# Mutating a nanobody against a nuclear transport factor 2 family protein

The target, a nuclear transport factor 2 family protein from a Betaproteobacteria bacterium: MTGEATMNEVLLAERALYRAMIDKDFAALERILAPDLVYAHSTAVAETKQEYLAGVAAGLYDYESIVSHDVRVRVHAPVALIDGVCDMRVGAKEQPKDLIHLLFVLVWVNVDGAWRLEHRHAIRIKAE

The starting nanobody, numbered sequentially like the target: QVKLEESGGGSVQAGGSLRLSCAASGHIDSDYAWGWFRQVPGKEREGVARISRSDGGTWYADSVRDRFTISQDNAKNTVYLQMNSLKLEDTAIYYCTLYEVGDGPILEGEIVWGQGTQVTVSS

Predicted complex (target, then binder):
């Protein structure tokens, strides 16, 4: 697999992750999220896979839109890093959503040909 | 370190109006949101209104929509709640809050609470 093809696979995995988060597609989330995931929210709370999925199910993070830009991919097989800026409209279920701007990193690990999310970390980009 | 001081509570007849104010001391990050909560003794606190400091987006509980208006003056670190057409069920202790806008759960210790101001609506 070429380096360009691997980078494209990881970018597709990122898009699939965001689609699954927005759609609350738990089957997809189970496949994409690594069993030992660390999900660190911009509110300084780090969750396990089970805690994060429970939060999505409970409507704590009801995503309306997730768009990344200025994205850089670095491949150190079987690991890949994605970092960039993420514009996210999110809030609790049945409440207004806030548009937030995040500086983020995603750590992906390839396991038997599938890219799984091992770590997500984001911090807020403060408004001027 | 940030402290909130509420004012403007009191007693009013049903159908009347009150304006609550809450001033913050200290620096407030623009990606925080102002909130108003209320509590009837013996019941859980409930959200009343919210305004985002960054984009001015608002939210209101259904029970107060069209009667209450939240507004802010960020240069003065102050949030307001204009309460019109007050009803008996609006009687409660009202708390202003500041909390972080983000993509994760809000920890109880990360919410800044005022001491509360009593609003009493009588017939």
């Amino acid at each position: 697999m070429t380096g360009e093809a691997t980078m494209n696979e990881v970018l597709l995995a990122e898009r699939a992750l965001y689609r699954a988060m927005i759609d609350k597609d738990f089957a997809a989330l189970e496949r994409i999220l690594a069993p030992d995931l660390v999900y660190a929210h911009s509110t300084a709370v780090a969750e396990t896979k089970q805690e994060y999925l429970a939060g999505v199910a409970a409507g704590l993070y009801d995503y309306e839109s997730i768009v990344s830009h200025d994205v850089r991919v670095r491949v150190h097989a079987p690991v890949a890093l994605i970092d960039g800026v993420c514009d996210m409209r999110v809030g609790a279920k049945e409440q207004p959503k806030d548009l937030i701007h995040l500086l983020f990193v995603l750590v992906w690990v390839n396991v038997d040909g599938a890219w799984r999310l091992e770590h997500r970390h984001a911090i807020r980009i403060k408004a001027e | 370190q940030v402290k909130l001081e509420e004012s403007g509570g009191g007693s009013v007849q049903a159908g009347g109006s009150l304006r609550l104010s809450c001033a913050a001391s200290g620096h407030i990050d623009s990606d925080y949101a102002w909130g108003w909560f209320r509590q009837v003794p013996g019941k859980e606190r409930e959200g009343v209104a919210r305004i985002s400091r960054s984009d001015g987006g608002t939210w209101y509980a259904d029970s107060v929509r069209d009667r209450f208006t939240i507004s802010q003056d960020n240069a003065k670190n102050t949030v307001y709640l204009q309460m019109n057409s007050l009803k008996l069920e609006d009687t409660a202790i009202y708390y202003c809050t500041l909390y972080e806008v983000g993509d994760g759960p809000i920890l109880e210790g990360e919410i800044v609470w005022g001491q509360g101001t009593q609003v009493t609506v009588s017939s």

All structures and effects described here are computed, not measured in experiments.

## CDR3 and its neighbouring loops

Does the nanobody variant T58F+D103A sacrifice binding strength?

Prediction: Yes, strength falls relative to the starting design. The variant cannot be placed reliably on the target. Originally, binder D103 hydrogen-bonds to target H41 and S42, rests against M88 and forms a salt bridge with R120, while binder T58 only grazes target P96. Losing the carboxylate is the likelier cause, though the mutations are not tested separately.

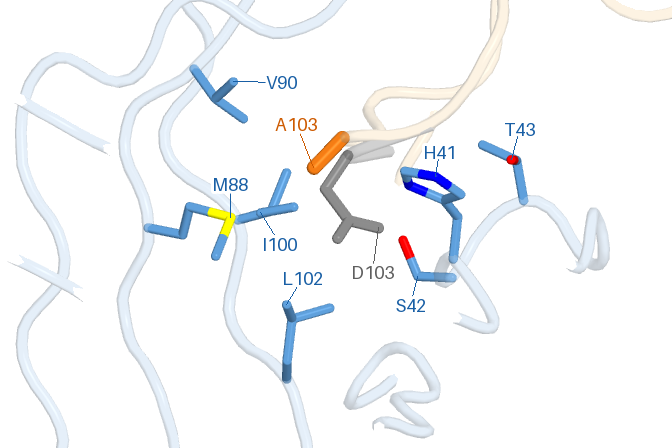
D103A near target H41, S42 and M88, with the old side chain gray, the new one orange and target residues blue. These views use one predicted model apiece and draw its polar contacts as dashes; some don't hold up in repeat predictions, and the text doesn't count them.

Does S52Y+G104D confer improved recognition of the target?

Prediction: No, recognition worsens, and the starting design stays. Binder S52 in CDR2 lies lightly against target D98, and binder G104 skims target H41, T43 and Y61. The variant has no dependable placement, so its contacts cannot show which larger side chain is responsible.

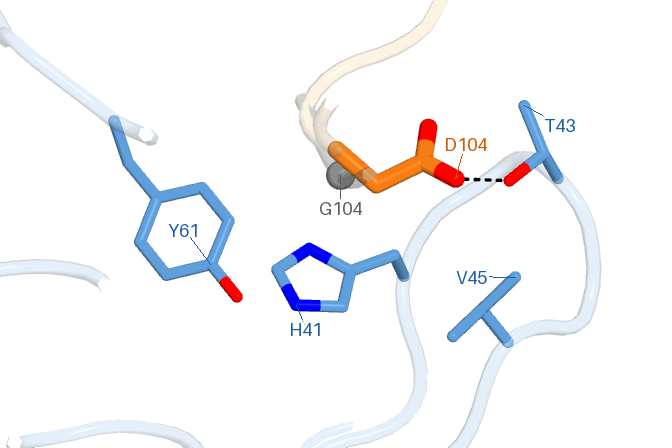
G104D beside target H41, T43, V45 and Y61.

How does binding shift, if at all, with Y32P+V101M?

Prediction: It stays about the same, so neither mutation is kept. Methionine extends binder position 101 from target D98 to I100 and R124. However, binder P32 gives up tyrosine's faint touch on target R124, and binder D31 loses its salt bridge there. Gains and losses may cancel.

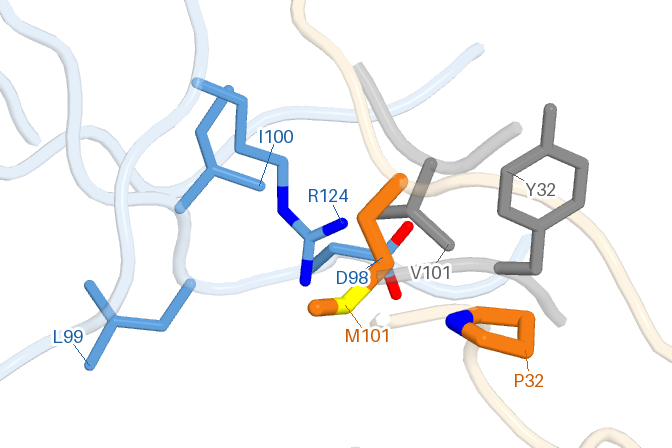
Y32P+V101M with target D98, I100 and R124.

## CDR1, CDR2 and the target's charged residues

Should we expect D31Y+D55E to leave binding intact, or change it?

Prediction: Change it, for the better, making this the best design so far. Binder D55 sat near target D98, a like charge. The longer glutamate reaches a salt bridge with target R89 and a hydrogen bond to the backbone of L99. Binder Y31 trades aspartate's salt bridge with target R124 for contact along R124 and K126. Glutamate's reach plausibly helps, though the credit is shared.

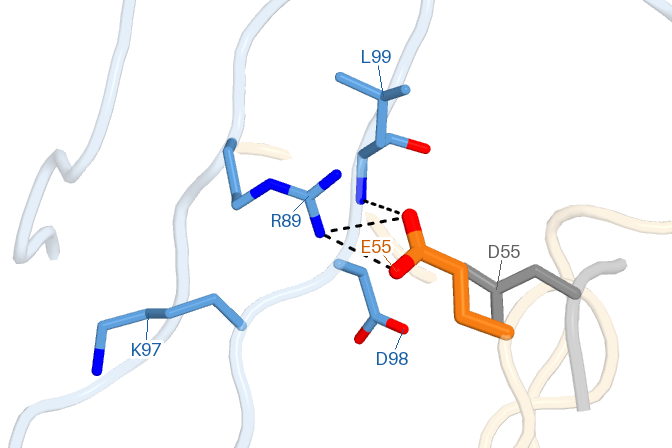
D55E among target R89, K97, D98 and L99.

What change in affinity results from Y31T+V101L?

Prediction: Affinity rises greatly, and both mutations carry forward. Binder L101 keeps valine's contact with target D98 and adds a backbone hydrogen bond to R124, as does binder E100. Binder D103 now also touches target L102. The small T31 withdraws from target R124 and K126, merely brushing I125, which may let CDR3 settle closer.

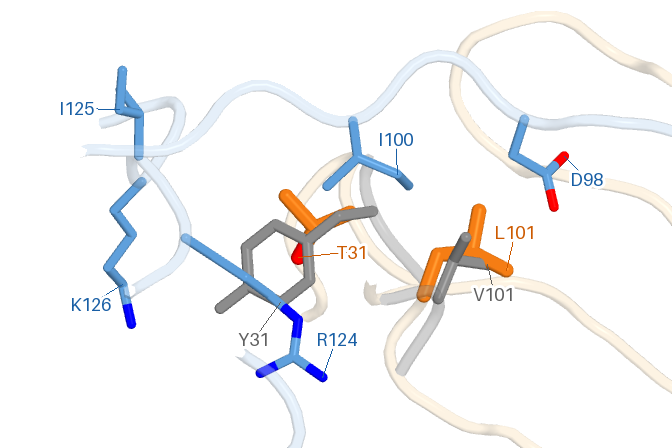
Y31T+V101L with target D98, R124, I125 and K126.

Does S52N+G57S sacrifice binding strength?

Prediction: No, strength improves, and this becomes the best design so far. Binder S52 had lost a hydrogen bond to target D98 in the previous variant, and asparagine's longer amide side chain restores one. Binder S57 lightly touches target P96 and D98, where glycine made no lasting contact. Together these seem to outweigh the loss of binder E100's backbone bond to target R124.

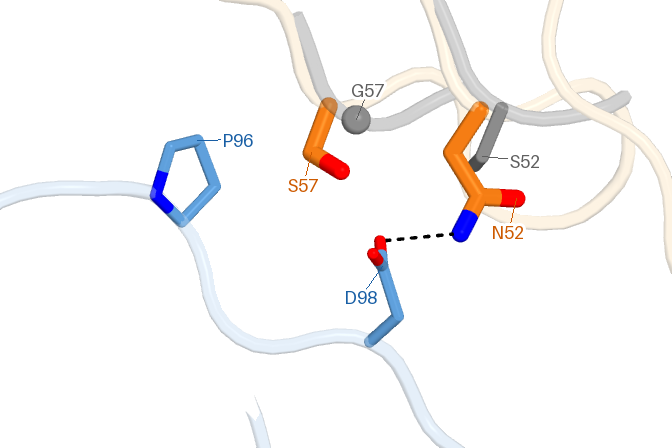
S52N+G57S beside target P96 and D98.

## The surfaces around target Y61 and D98

Does S30M+G104L confer improved recognition of the target?

Prediction: No, recognition is much worse than in the best design so far. Binder M30 presses against target A127 and binder L104 against target Y61, where the old residues made only glancing contact. Those additions do not explain the drop. Since G104D also appeared in a weaker variant, the loop may need glycine's small size or backbone freedom.

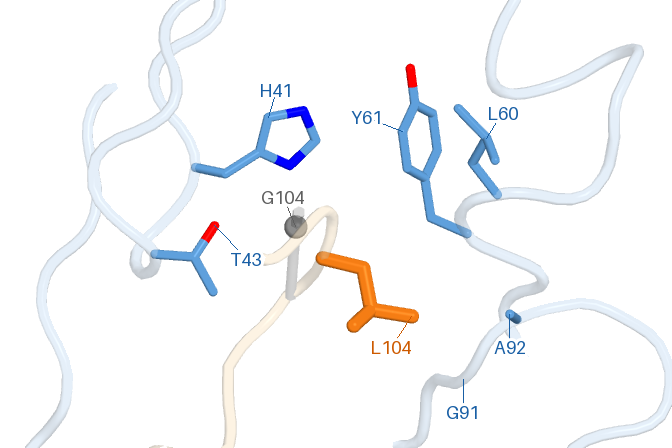
G104L near target H41, T43, L60 and Y61.

How does binding shift, if at all, with R50Y+I106L?

Prediction: It shifts sharply downward, and the pair is dropped. Binder Y50 touches target P96 and hydrogen-bonds to D98, but arginine's salt bridge with D98 is gone. Binder E55 also loses its bond to the target L99 backbone, and binder L106 loses a slight contact with target T43. A neutral ring probably complements the acidic D98 less well than a positive charge.

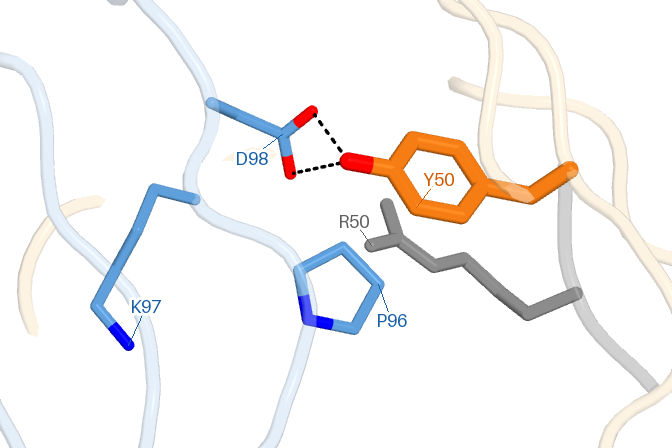
R50Y beside target P96, K97 and D98.

Should we expect N52F+P105A to leave binding intact, or change it?

Prediction: Change it, much for the worse, so the best design so far stands. Binder P105 nestles against target H41, V45 and Y61 and makes a backbone hydrogen bond to T43, whereas alanine hardly reaches T43 and Y61. Binder F52 touches target D98 but cannot replace asparagine's hydrogen bond. Either loss could matter.

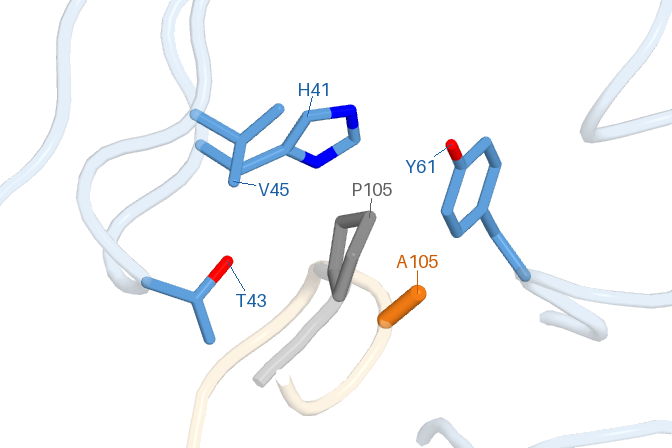
P105A with target H41, T43, V45 and Y61.

What change in affinity results from E100D+P105Y?

Prediction: Affinity falls steeply, and neither mutation is kept. Binder E100 forms salt bridges with target R124 and K126, but the shorter aspartate retains only the one to R124. Binder Y105 meets target H41, L60 and Y61, yet loses V45 and the bond to T43. Binder N52 and E55 also lose polar links, to target D98 and R89 respectively. With both smaller and larger replacements in weaker variants, proline's rigid shape may be what suits this surface.

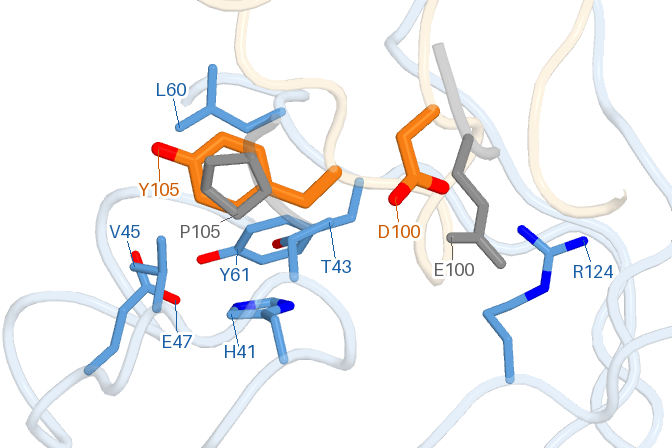
E100D+P105Y with target H41, T43, V45, L60, Y61 and R124.

## CDR3 positions 101 to 104

Does D103I+G104V sacrifice binding strength?

Prediction: Yes, a great deal, and the variant is set aside. No trustworthy bound arrangement emerges. Isoleucine resembles aspartate in size, but its side chain can neither hydrogen-bond to target S42 nor pair with R120. Valine also adds branching where binder G104 skimmed the target. The result echoes the D103A variant, although the glycine change could contribute too.

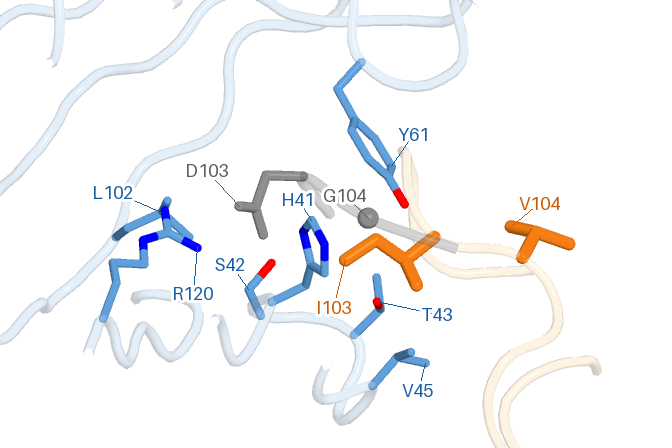
D103I+G104V laid onto the earlier design's pose, near target H41, S42, Y61 and R120.

Does L101W+G102L confer improved recognition of the target?

Prediction: No, recognition worsens greatly, and the best design so far is unchanged. Binder L101 contacts target D98 and R124, while binder G102 lies lightly against target S42, T43, V90, I100 and R124. The variant's position on the target is uncertain, but crowding in this enclosed spot is a reasonable guess.

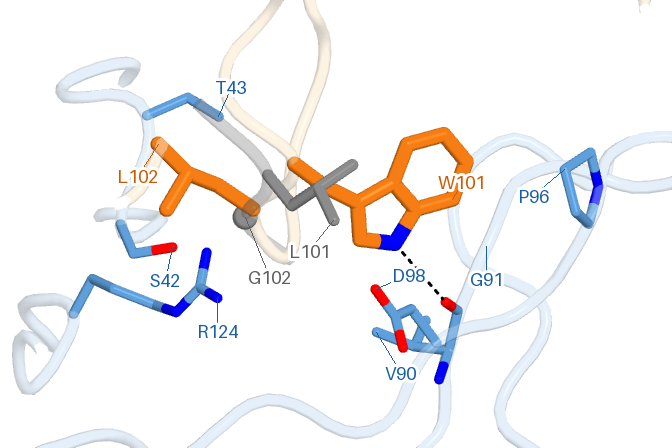
L101W+G102L among target S42, T43, V90, D98 and R124.

How does binding shift, if at all, with L101A+G102L?

Prediction: It shifts far downward, so this pair is also dropped. Binder A101 preserves leucine's contact with target D98 and its backbone bond to R124. Binder L102 pushes against target S42 and T43, and the nanobody moves, breaking binder N52's bond to target D98 and binder E55's bridge to target R89. G102L accompanies a large loss with either a big or a small neighbour, making it the main suspect.

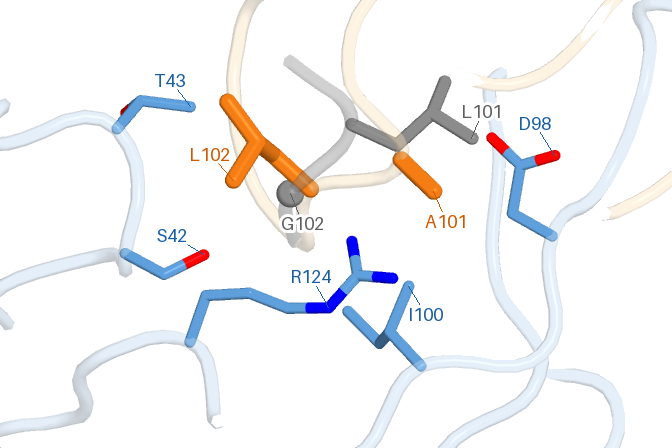
L101A+G102L with target S42, T43, D98, I100 and R124.

## Loop contacts near target R124 and T43

Should we expect T31D+E110M to leave binding intact, or change it?

Prediction: Change it, for the worse, so threonine and glutamate stay. Binder D31 regains its original salt bridge with target R124, and binder M110 reaches target T43, where glutamate had no steady contact. However, binder L101 loses its backbone bond to R124. CDR1 may be competing with CDR3 for that arginine, so an added salt bridge need not be a net gain.

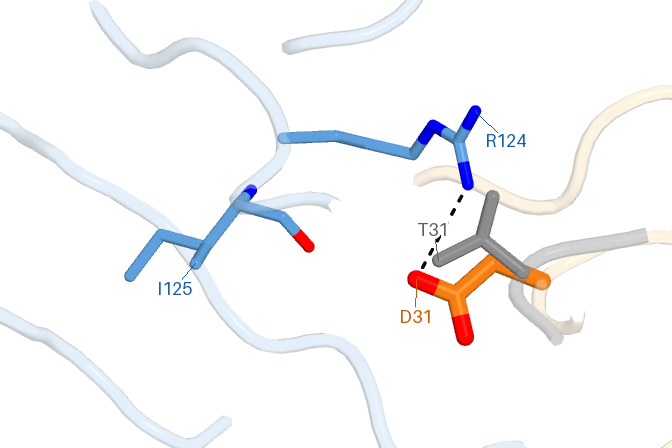
T31D beside target R124 and I125.

What change in affinity results from E55Y+G104D?

Prediction: Affinity drops heavily, and the variant is not kept. Its binding mode is unresolved. Tyrosine removes the charge that paired binder E55 with target R89, while aspartate again replaces the glycine facing target H41, T43 and Y61. Both are plausible causes.

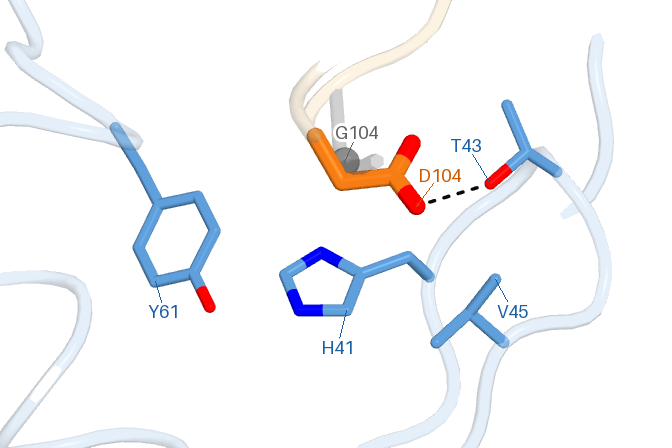
G104D near target H41, T43, V45 and Y61.

Does D29N+G104F sacrifice binding strength?

Prediction: Yes, severely, leaving the best design so far in place. Binder N29 sits closer against target K126 than aspartate did, and binder F104 covers target H41, V45 and Y61. Meanwhile, binder E100 loses its salt bridge with target R124, binder D103 leaves target M88, and binder E55 loses its bond to target L99. The ring seems to gain contact by disturbing established interactions.

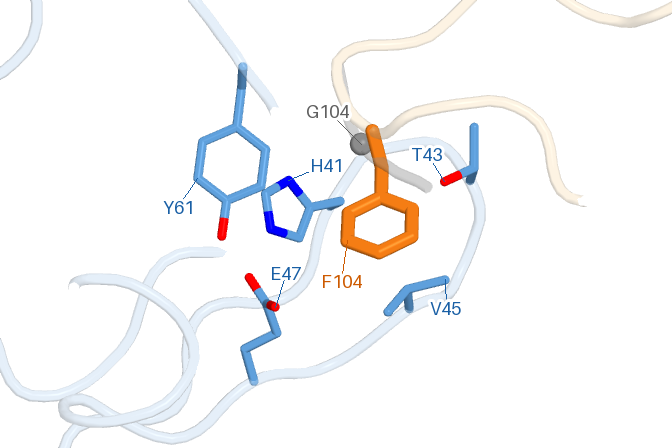
G104F with target H41, T43, V45, E47 and Y61.

## What the target wants from a binder

The best design overall carries D31T+S52N+D55E+G57S+V101L. It is predicted to bind far better than the start, with a confidently modelled interface.

Its sequence: QVKLEESGGGSVQAGGSLRLSCAASGHIDSTYAWGWFRQVPGKEREGVARINRSEGSTWYADSVRDRFTISQDNAKNTVYLQMNSLKLEDTAIYYCTLYELGDGPILEGEIVWGQGTQVTVSS

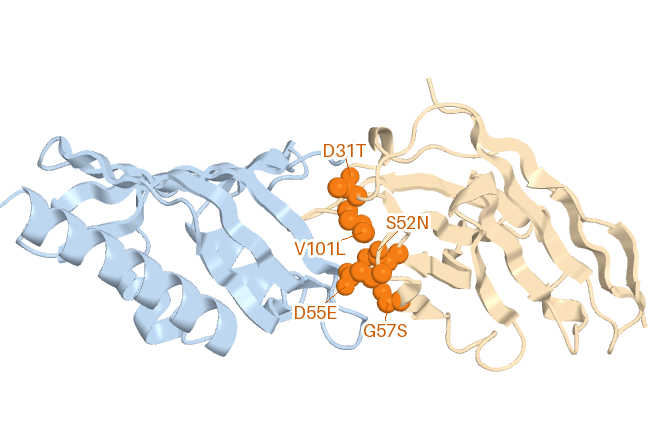
The final complex, with the target pale blue, the binder pale orange and side chains that differ from the start as orange spheres.

In CDR3, the predictions favor aspartate at binder position 103 for target H41, S42 and R120, and glutamate at 100, long enough to reach both target R124 and K126. Leucine suits 101, with its backbone bonded to target R124. Proline at 105 fits target H41, V45 and Y61, with binder L107 also covering V45.

In CDR2, they favor a positive R50 and a hydrogen-bonding N52 facing target D98, a long acidic E55 reaching target R89, and the unchanged W59 against target Q95 and P96. In CDR1, a small neutral residue at 31 appears preferable.

They disfavor adding side chains at binder G102 or G104, making 103 nonpolar, replacing P105, and trading CDR2's charged and amide side chains for aromatic rings. Every mutation was tested in a pair, so these preferences are inferences. Across the variants, extra contact is not predicted to pay when it costs the existing polar network.